Student: The target is the ribosomal subunit interface protein from Spirochaetota, possibly one domain of it.

Target sequence: MRVEIKGVHYELTEDTREFLTTKLSKLDFASDMITDLLFTLTKGKGSNDWTAEVTVNFRFGVSAHISERDYNLHEAIEKLIDRLEQKVRKEKDKIQDHHK

Starting binder: NDSTLLLFPAGGGFLVMIDILPLTKDIARVEIKIVRNGKSLIERITIRGFKSEEELKARAEQAGRDLVEAARYIPIKRAIFYNN

Here is the predicted structure of the unmutated complex.
């Protein structure tokens, strides 16, 4: 699983890198089916306007894009990761559901 | 100012982490950290003459894989050389 994290209008801090990479452990259960995770963390105008986005690319060409916005960067990331985990779990269930 | 972190496994238990900071349109500072068994090695390089963000990332990833390949020949009993 390859991870890319890009800061837009925001230079990634060590705190942000550690926070996001730690949260990625929630996806370890499915790391073998994901080729890329492409994150973009964008600081909006003003001090309390953050958008966290991710594109997930699965091994067999399926892709998804999720976006969360919050006044707080860590909250935007946490909401994003929760939705990403839910999406990945659904895709894993589909693959394991080779019946009938 | 934009910045990029790349993170990927590279075989042999290595994890590669690459921080890319463009300084100009064709010069970037790159910090490569490889991690294995709780030990790490850091290399800092400058990448010059790239024509796109995609080329910059590809060259940085290749430098990371090259560092892993070099590190494969260091015996485990000398893993302390990975700690700075």

Tutor: All structures and binding changes discussed here are computed predictions, unconfirmed by measurement.

Student: What does the first trial, D2Q+T4W on the binder, do?

Tutor: Predicted affinity is far lower. Originally, binder loop residue D2 rests against target K6, and T4, on the binder's first strand, meets target E4. The variant cannot be placed reliably. Losing a negative charge near lysine could hurt, as could the bulk of tryptophan, but this pair doesn't separate them.

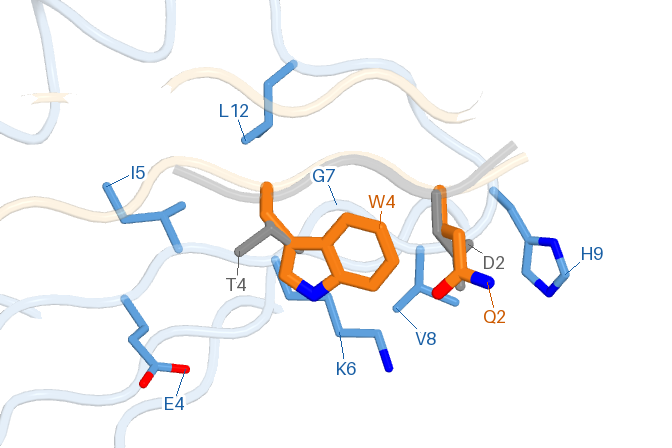
D2Q+T4W near target E4 and K6, with old side chains gray, new ones orange and target residues blue. In every panel, a dashed line is a polar contact in that particular model; some don't hold up in repeat predictions, and the text doesn't count them.

Student: How about L7F+L21M?

Tutor: It scores below the starting design. F7 keeps the backbone hydrogen bond and packing with target V3 but loses target T21. On the binder's second strand, M21 only grazes target E11, which leucine lay against, and D19 stops packing against target R17. Both replacements are hydrophobic, so shape may be the problem.

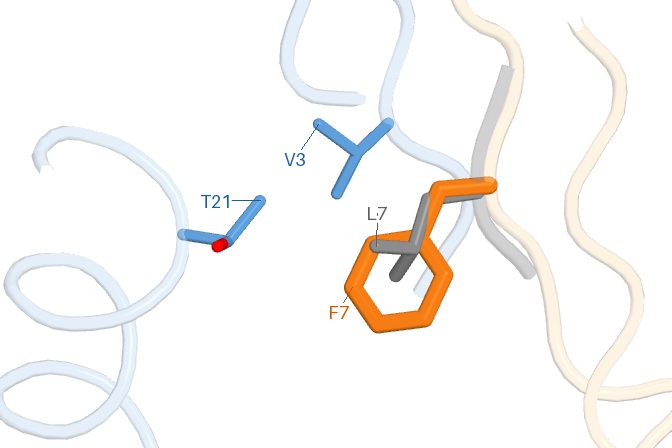
L7F beside target V3 and T21.

Student: What happens with T4V alone?

Tutor: The predicted effect is negative. Threonine touched target E4, while the valine variant has no dependable placement. Valine swaps a hydroxyl for a methyl at nearly the same size, so the hydroxyl may help in this design, though no contact shows how.

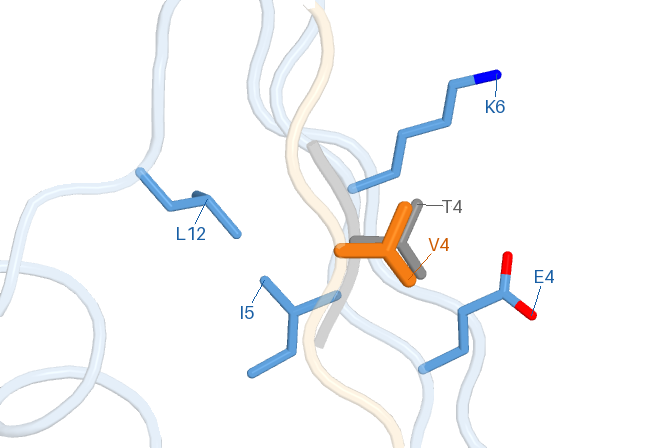
T4V with target E4, I5, K6 and L12.

Student: And N1Y+E61Q?

Tutor: That is computed to be strongly unfavorable. Binder N1 only brushed target G7 and H9 through E11, whereas E61, on the binder's first helix, formed a salt bridge with target R2. Neutral glutamine cannot preserve that charge pairing, a plausible cost, but the new arrangement is uncertain and tyrosine may contribute.

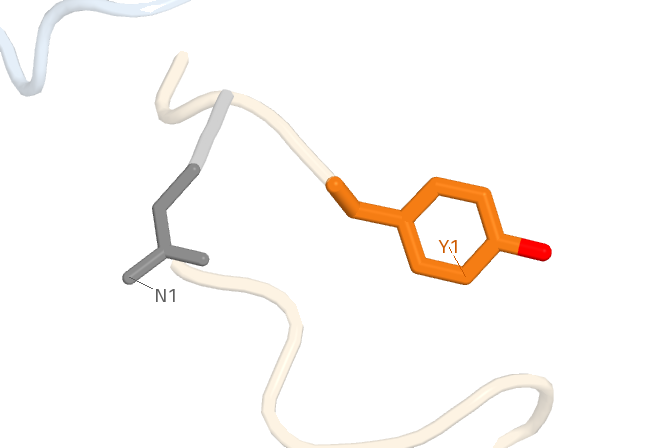
N1Y laid onto the earlier design's pose, with no target residue near enough to draw.

Student: What does D19Y do on the second strand?

Tutor: Predicted affinity is higher, making this the running best. Aspartate formed a salt bridge with target R17. Tyrosine gives that up but still lies against R17, and it reaches target L12, both packing against it and hydrogen bonding to its backbone. The ring's broader contact apparently outweighs the lost charge pair.

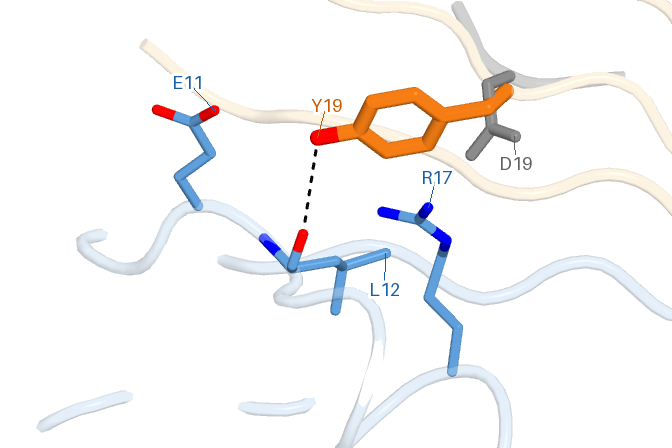
D19Y among target E11, L12 and R17.

Student: With Y19 carried forward, what about S3Y+L5H?

Tutor: It scores far below the running best. Binder S3 hydrogen bonded to the backbones of target G7 and L12. Binder L5 paired its backbone with target I5 and touched I5 and R17. No reliable complex emerges afterward. A large ring may crowd the loop, or polar histidine may suit the leucine's site poorly.

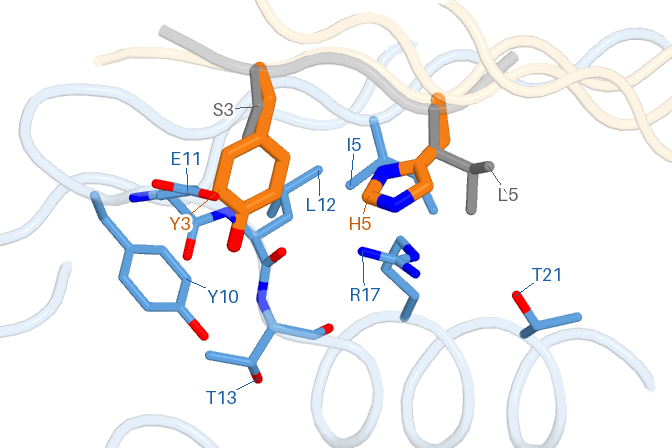
S3Y+L5H laid onto the earlier design's pose, near target I5, L12 and R17.

Student: How does L7A fare?

Tutor: It is computed to be unfavorable. Alanine retains the backbone hydrogen bond to target V3 but loses leucine's packing against that residue. This suggests that strand pairing is only part of the job here, and the side chain also needs hydrophobic reach.

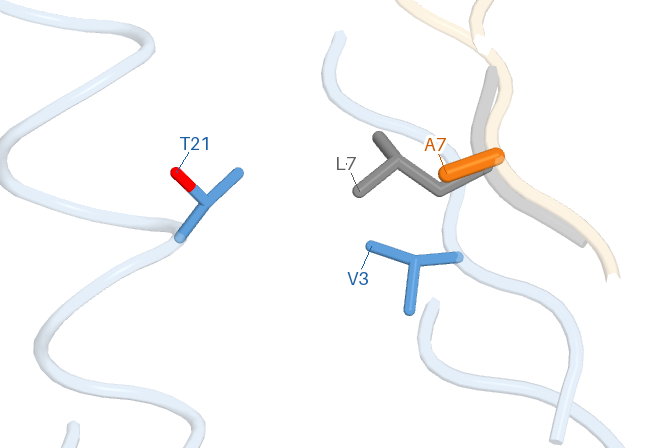
L7A alongside target V3 and T21.

Student: What comes of L5F+K57H?

Tutor: Predicted affinity is lower. F5 keeps leucine's contacts with target I5 and R17, including the backbone bond to I5. On the binder's first helix, K57 had a salt bridge to target E4, while the shorter, mostly neutral histidine makes no lasting contact. That loss is the visible explanation, although phenylalanine could share responsibility.

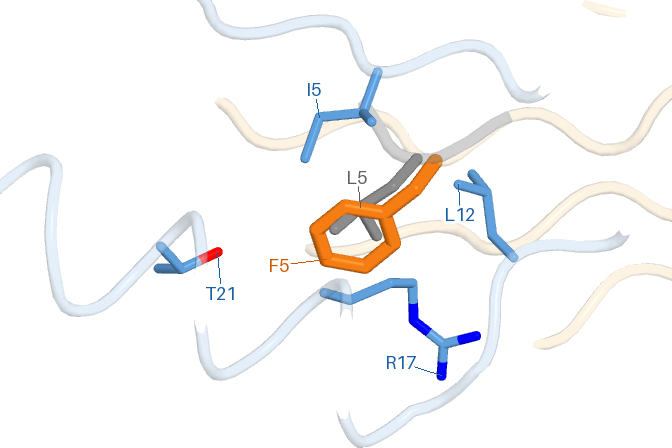
L5F amid target I5, L12, R17 and T21.

Student: And the pair D2Y+L7S?

Tutor: The predicted effect is strongly negative. Binder D2 touched target K6 and binder L7 lay against target V3, but the variant's position is unresolved. Small, polar serine probably sacrifices packing as alanine did, and tyrosine removes a negative charge beside the lysine.

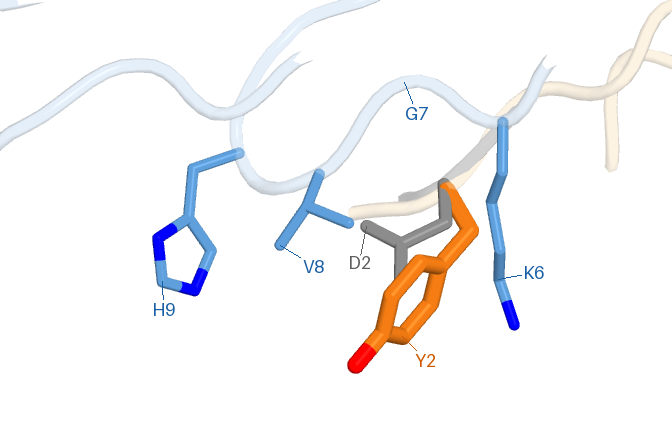
D2Y near target K6, G7, V8 and H9.

Student: What about D2H by itself?

Tutor: Predicted affinity is far lower. Aspartate's contact with target K6 gives way to an uncertain binding arrangement. This single mutation shows that position 2 is sensitive. It may need negative charge near K6, or a compact side chain that suits the loop.

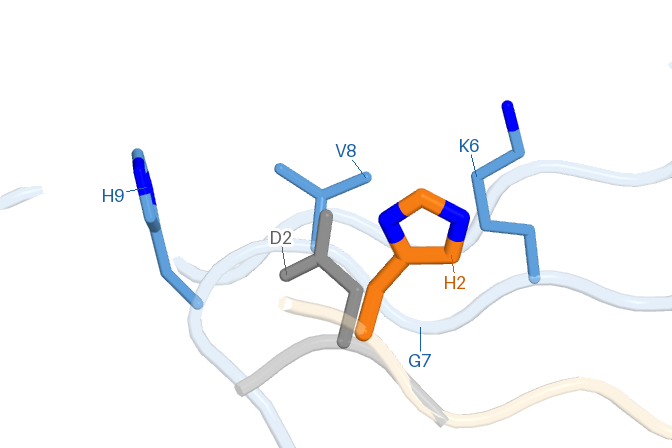
D2H beside the target stretch from K6 to H9.

Student: How does L5V+L7V compare?

Tutor: It scores far below the running best. Both valines keep the backbone bonds and packing partners of the leucines, and V5 adds target L12. Binder Y19 shifts its hydrogen bond from the backbone of target L12 to target E11. Shorter side chains may seat the strand differently, but these contacts don't explain so large a drop.

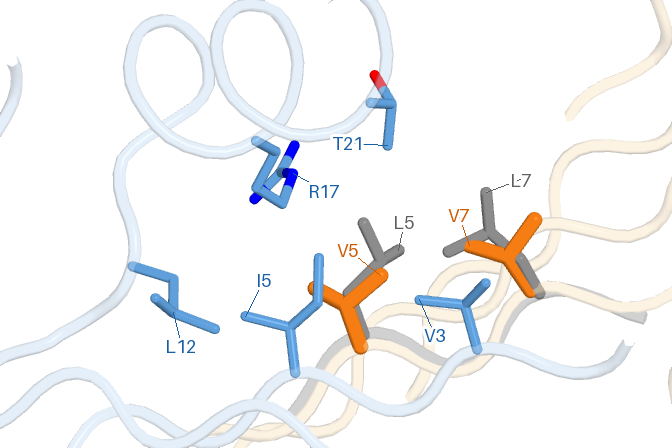
L5V+L7V facing target V3, I5, L12, R17 and T21.

Student: What if the combination is L5V+Y19H?

Tutor: That is computed to be unfavorable. V5 again adds target L12, but H19 barely reaches target L12 and R17 and lacks tyrosine's hydrogen bond. Binder D2 also loses its contact with target K6. The smaller ring probably covers this patch less well, though its effect is mixed with valine's.

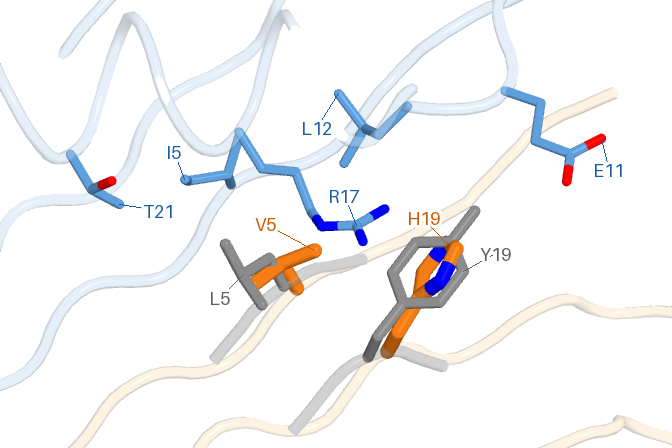
L5V+Y19H around target I5, L12 and R17.

Student: What is the result for L5T+L21A?

Tutor: Predicted affinity is much lower. Binder L5 met target I5 and R17, and binder L21 met target E11. The variant has no trustworthy placement. Both mutations remove hydrophobic surface, so reduced packing is a reasonable guess, without singling out either.

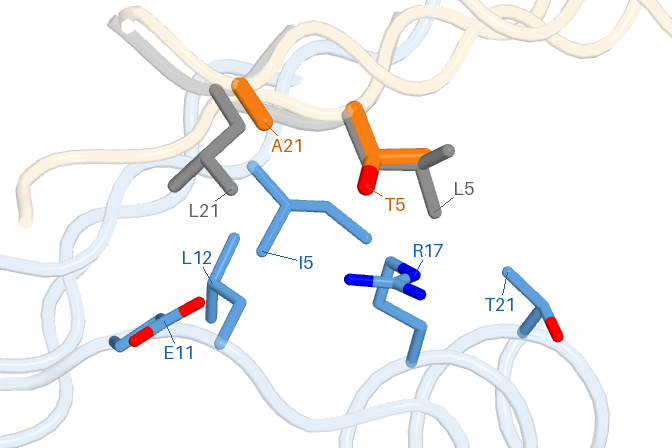
L5T+L21A with target I5, E11 and R17.

Student: And Y19Q?

Tutor: The predicted effect is large and negative. Tyrosine lay against target L12 and R17 and bonded to the L12 backbone, whereas the glutamine complex is too uncertain to read. Glutamine can hydrogen bond too, which suggests that the aromatic surface is what it fails to replace.

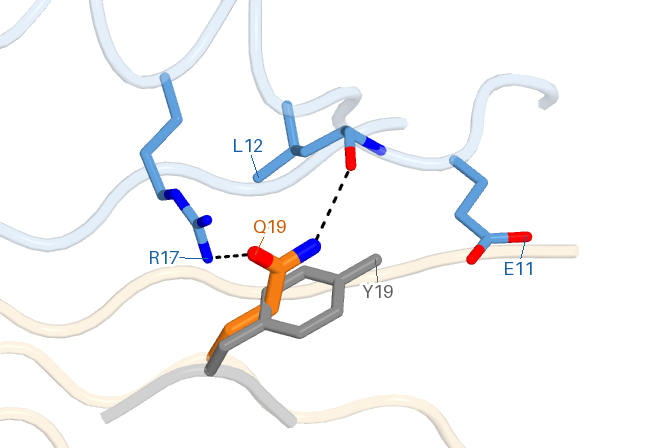
Y19Q next to target E11, L12 and R17.

Student: D2E+E61D keeps both charges. How does it do?

Tutor: It scores below the running best. Binder E2 stays against target K6 and gains a salt bridge with it, and D61 retains the bridge to target R2. However, binder R65 now sits close to that same arginine. Repulsion between them may offset the gain, so side-chain length could matter even when charge is conserved.

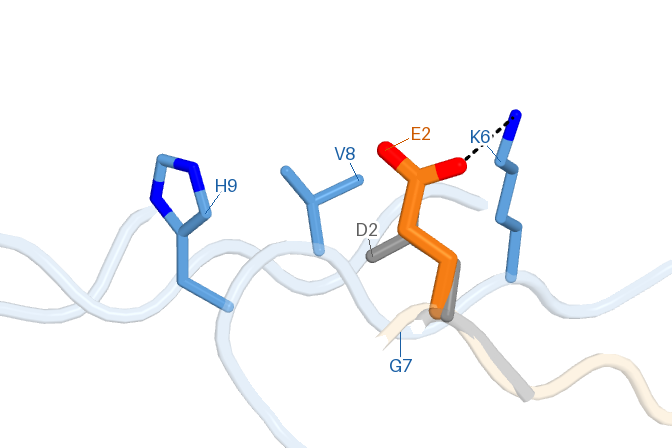
D2E near target K6, G7, V8 and H9.

Student: What does T4V+K77F give?

Tutor: It is computed to be favorable and becomes the running best. Binder T4 only skimmed the target in the preceding design, while V4 settles against target E4 and K6, perhaps along their carbon stems. Binder D2 adds contacts with target G7 and V8, and binder L7 regains target T21. Position 77, on the second helix, has no stable target contact before or after.

T4V alone was unfavorable in the starting design, so valine cannot simply take the credit. The difference may come from having Y19 present or from an indirect effect of F77.

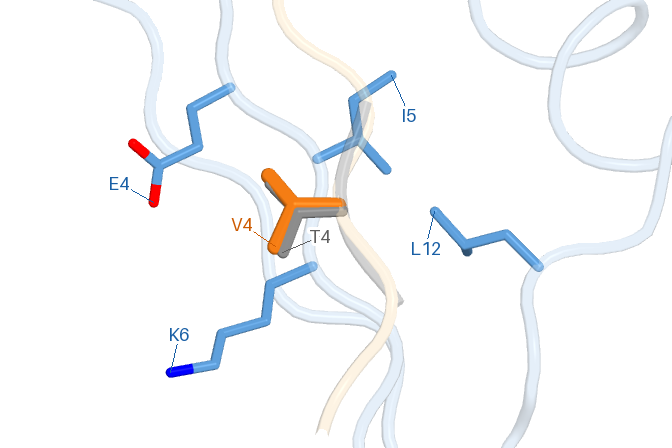
T4V among target E4, I5, K6 and L12.

Student: Building on that, what about S3T+Y19F?

Tutor: Predicted affinity is higher, and both mutations join the running best. T3 keeps serine's hydrogen bonds to the backbones of target G7 and L12 and adds packing against target E11 and L12, plausibly through its extra methyl. F19 loses tyrosine's hydrogen bond but remains against target L12 and R17. The hydroxyl seems dispensable in this setting, though either mutation could supply the gain.

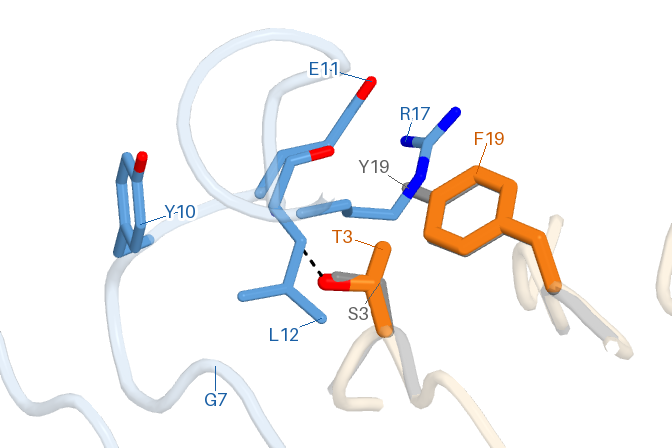
S3T+Y19F with target G7, E11, L12 and R17.

Student: What does the charge reversal E69R do?

Tutor: Predicted affinity is essentially unchanged, so the running best keeps E69. Neither side chain at this position on the binder's first helix engages the target consistently, which probably explains why its charge matters little.

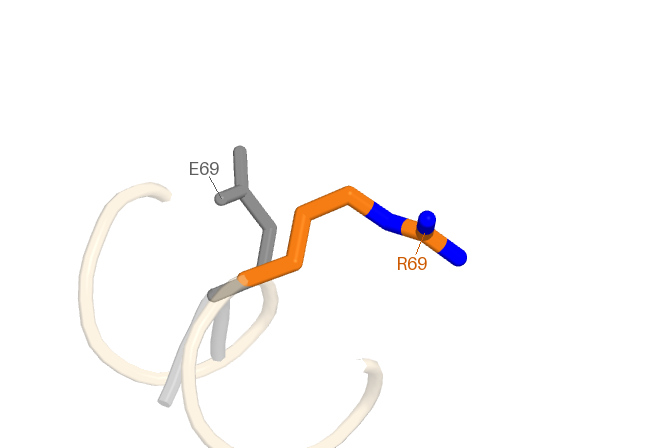
E69R, with no target residue close enough to be shown.

Student: Which design is best overall?

Tutor: The one carrying S3T+T4V+D19F+K77F, with position 19 having passed through tyrosine. Its predicted affinity is far higher than the starting design's, and its interface is modelled with confidence.

Final binder: NDTVLLLFPAGGGFLVMIFILPLTKDIARVEIKIVRNGKSLIERITIRGFKSEEELKARAEQAGRDLVEAARYIPIFRAIFYNN

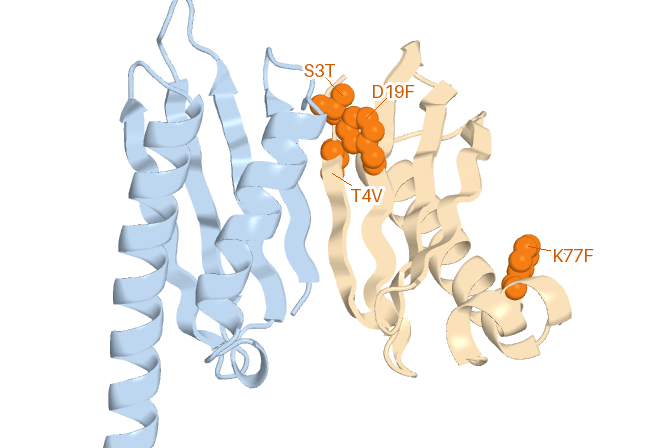
The whole final complex, with the target pale blue, the binder pale orange and side chains that differ from the start as orange spheres.

Student: So what does this target want from a binder?

Tutor: The predictions favor backbone pairing along the target's N-terminal strand, with binder T3, L5 and L7 bonding to target G7, I5 and V3, respectively. Leucine is preferred at 5, against target I5 and R17, and at 7, against target V3 and T21. Every variant replacing either scores lower, although only L7A tests one alone. Binder L6 and F8 also touch target E4 and R2, but are never varied.

Beside that strand, the predictions favor tyrosine or phenylalanine at binder position 19 to cover target L12 and R17, a small hydroxyl-bearing residue at 3, and leucine at 21 against target E11. Valine at 4 depends on context. Complementary charges complete the modelled interface, with binder E53, K57 and E61 bridging to target K6, E4 and R2, and binder D2 lying beside K6.

They argue against rings at binder position 2, glutamine at 19 and shortening L7. Less directly, because the evidence comes from paired mutations, they also disfavor bulky residues at 3 or 4 and giving up the helix's salt bridges.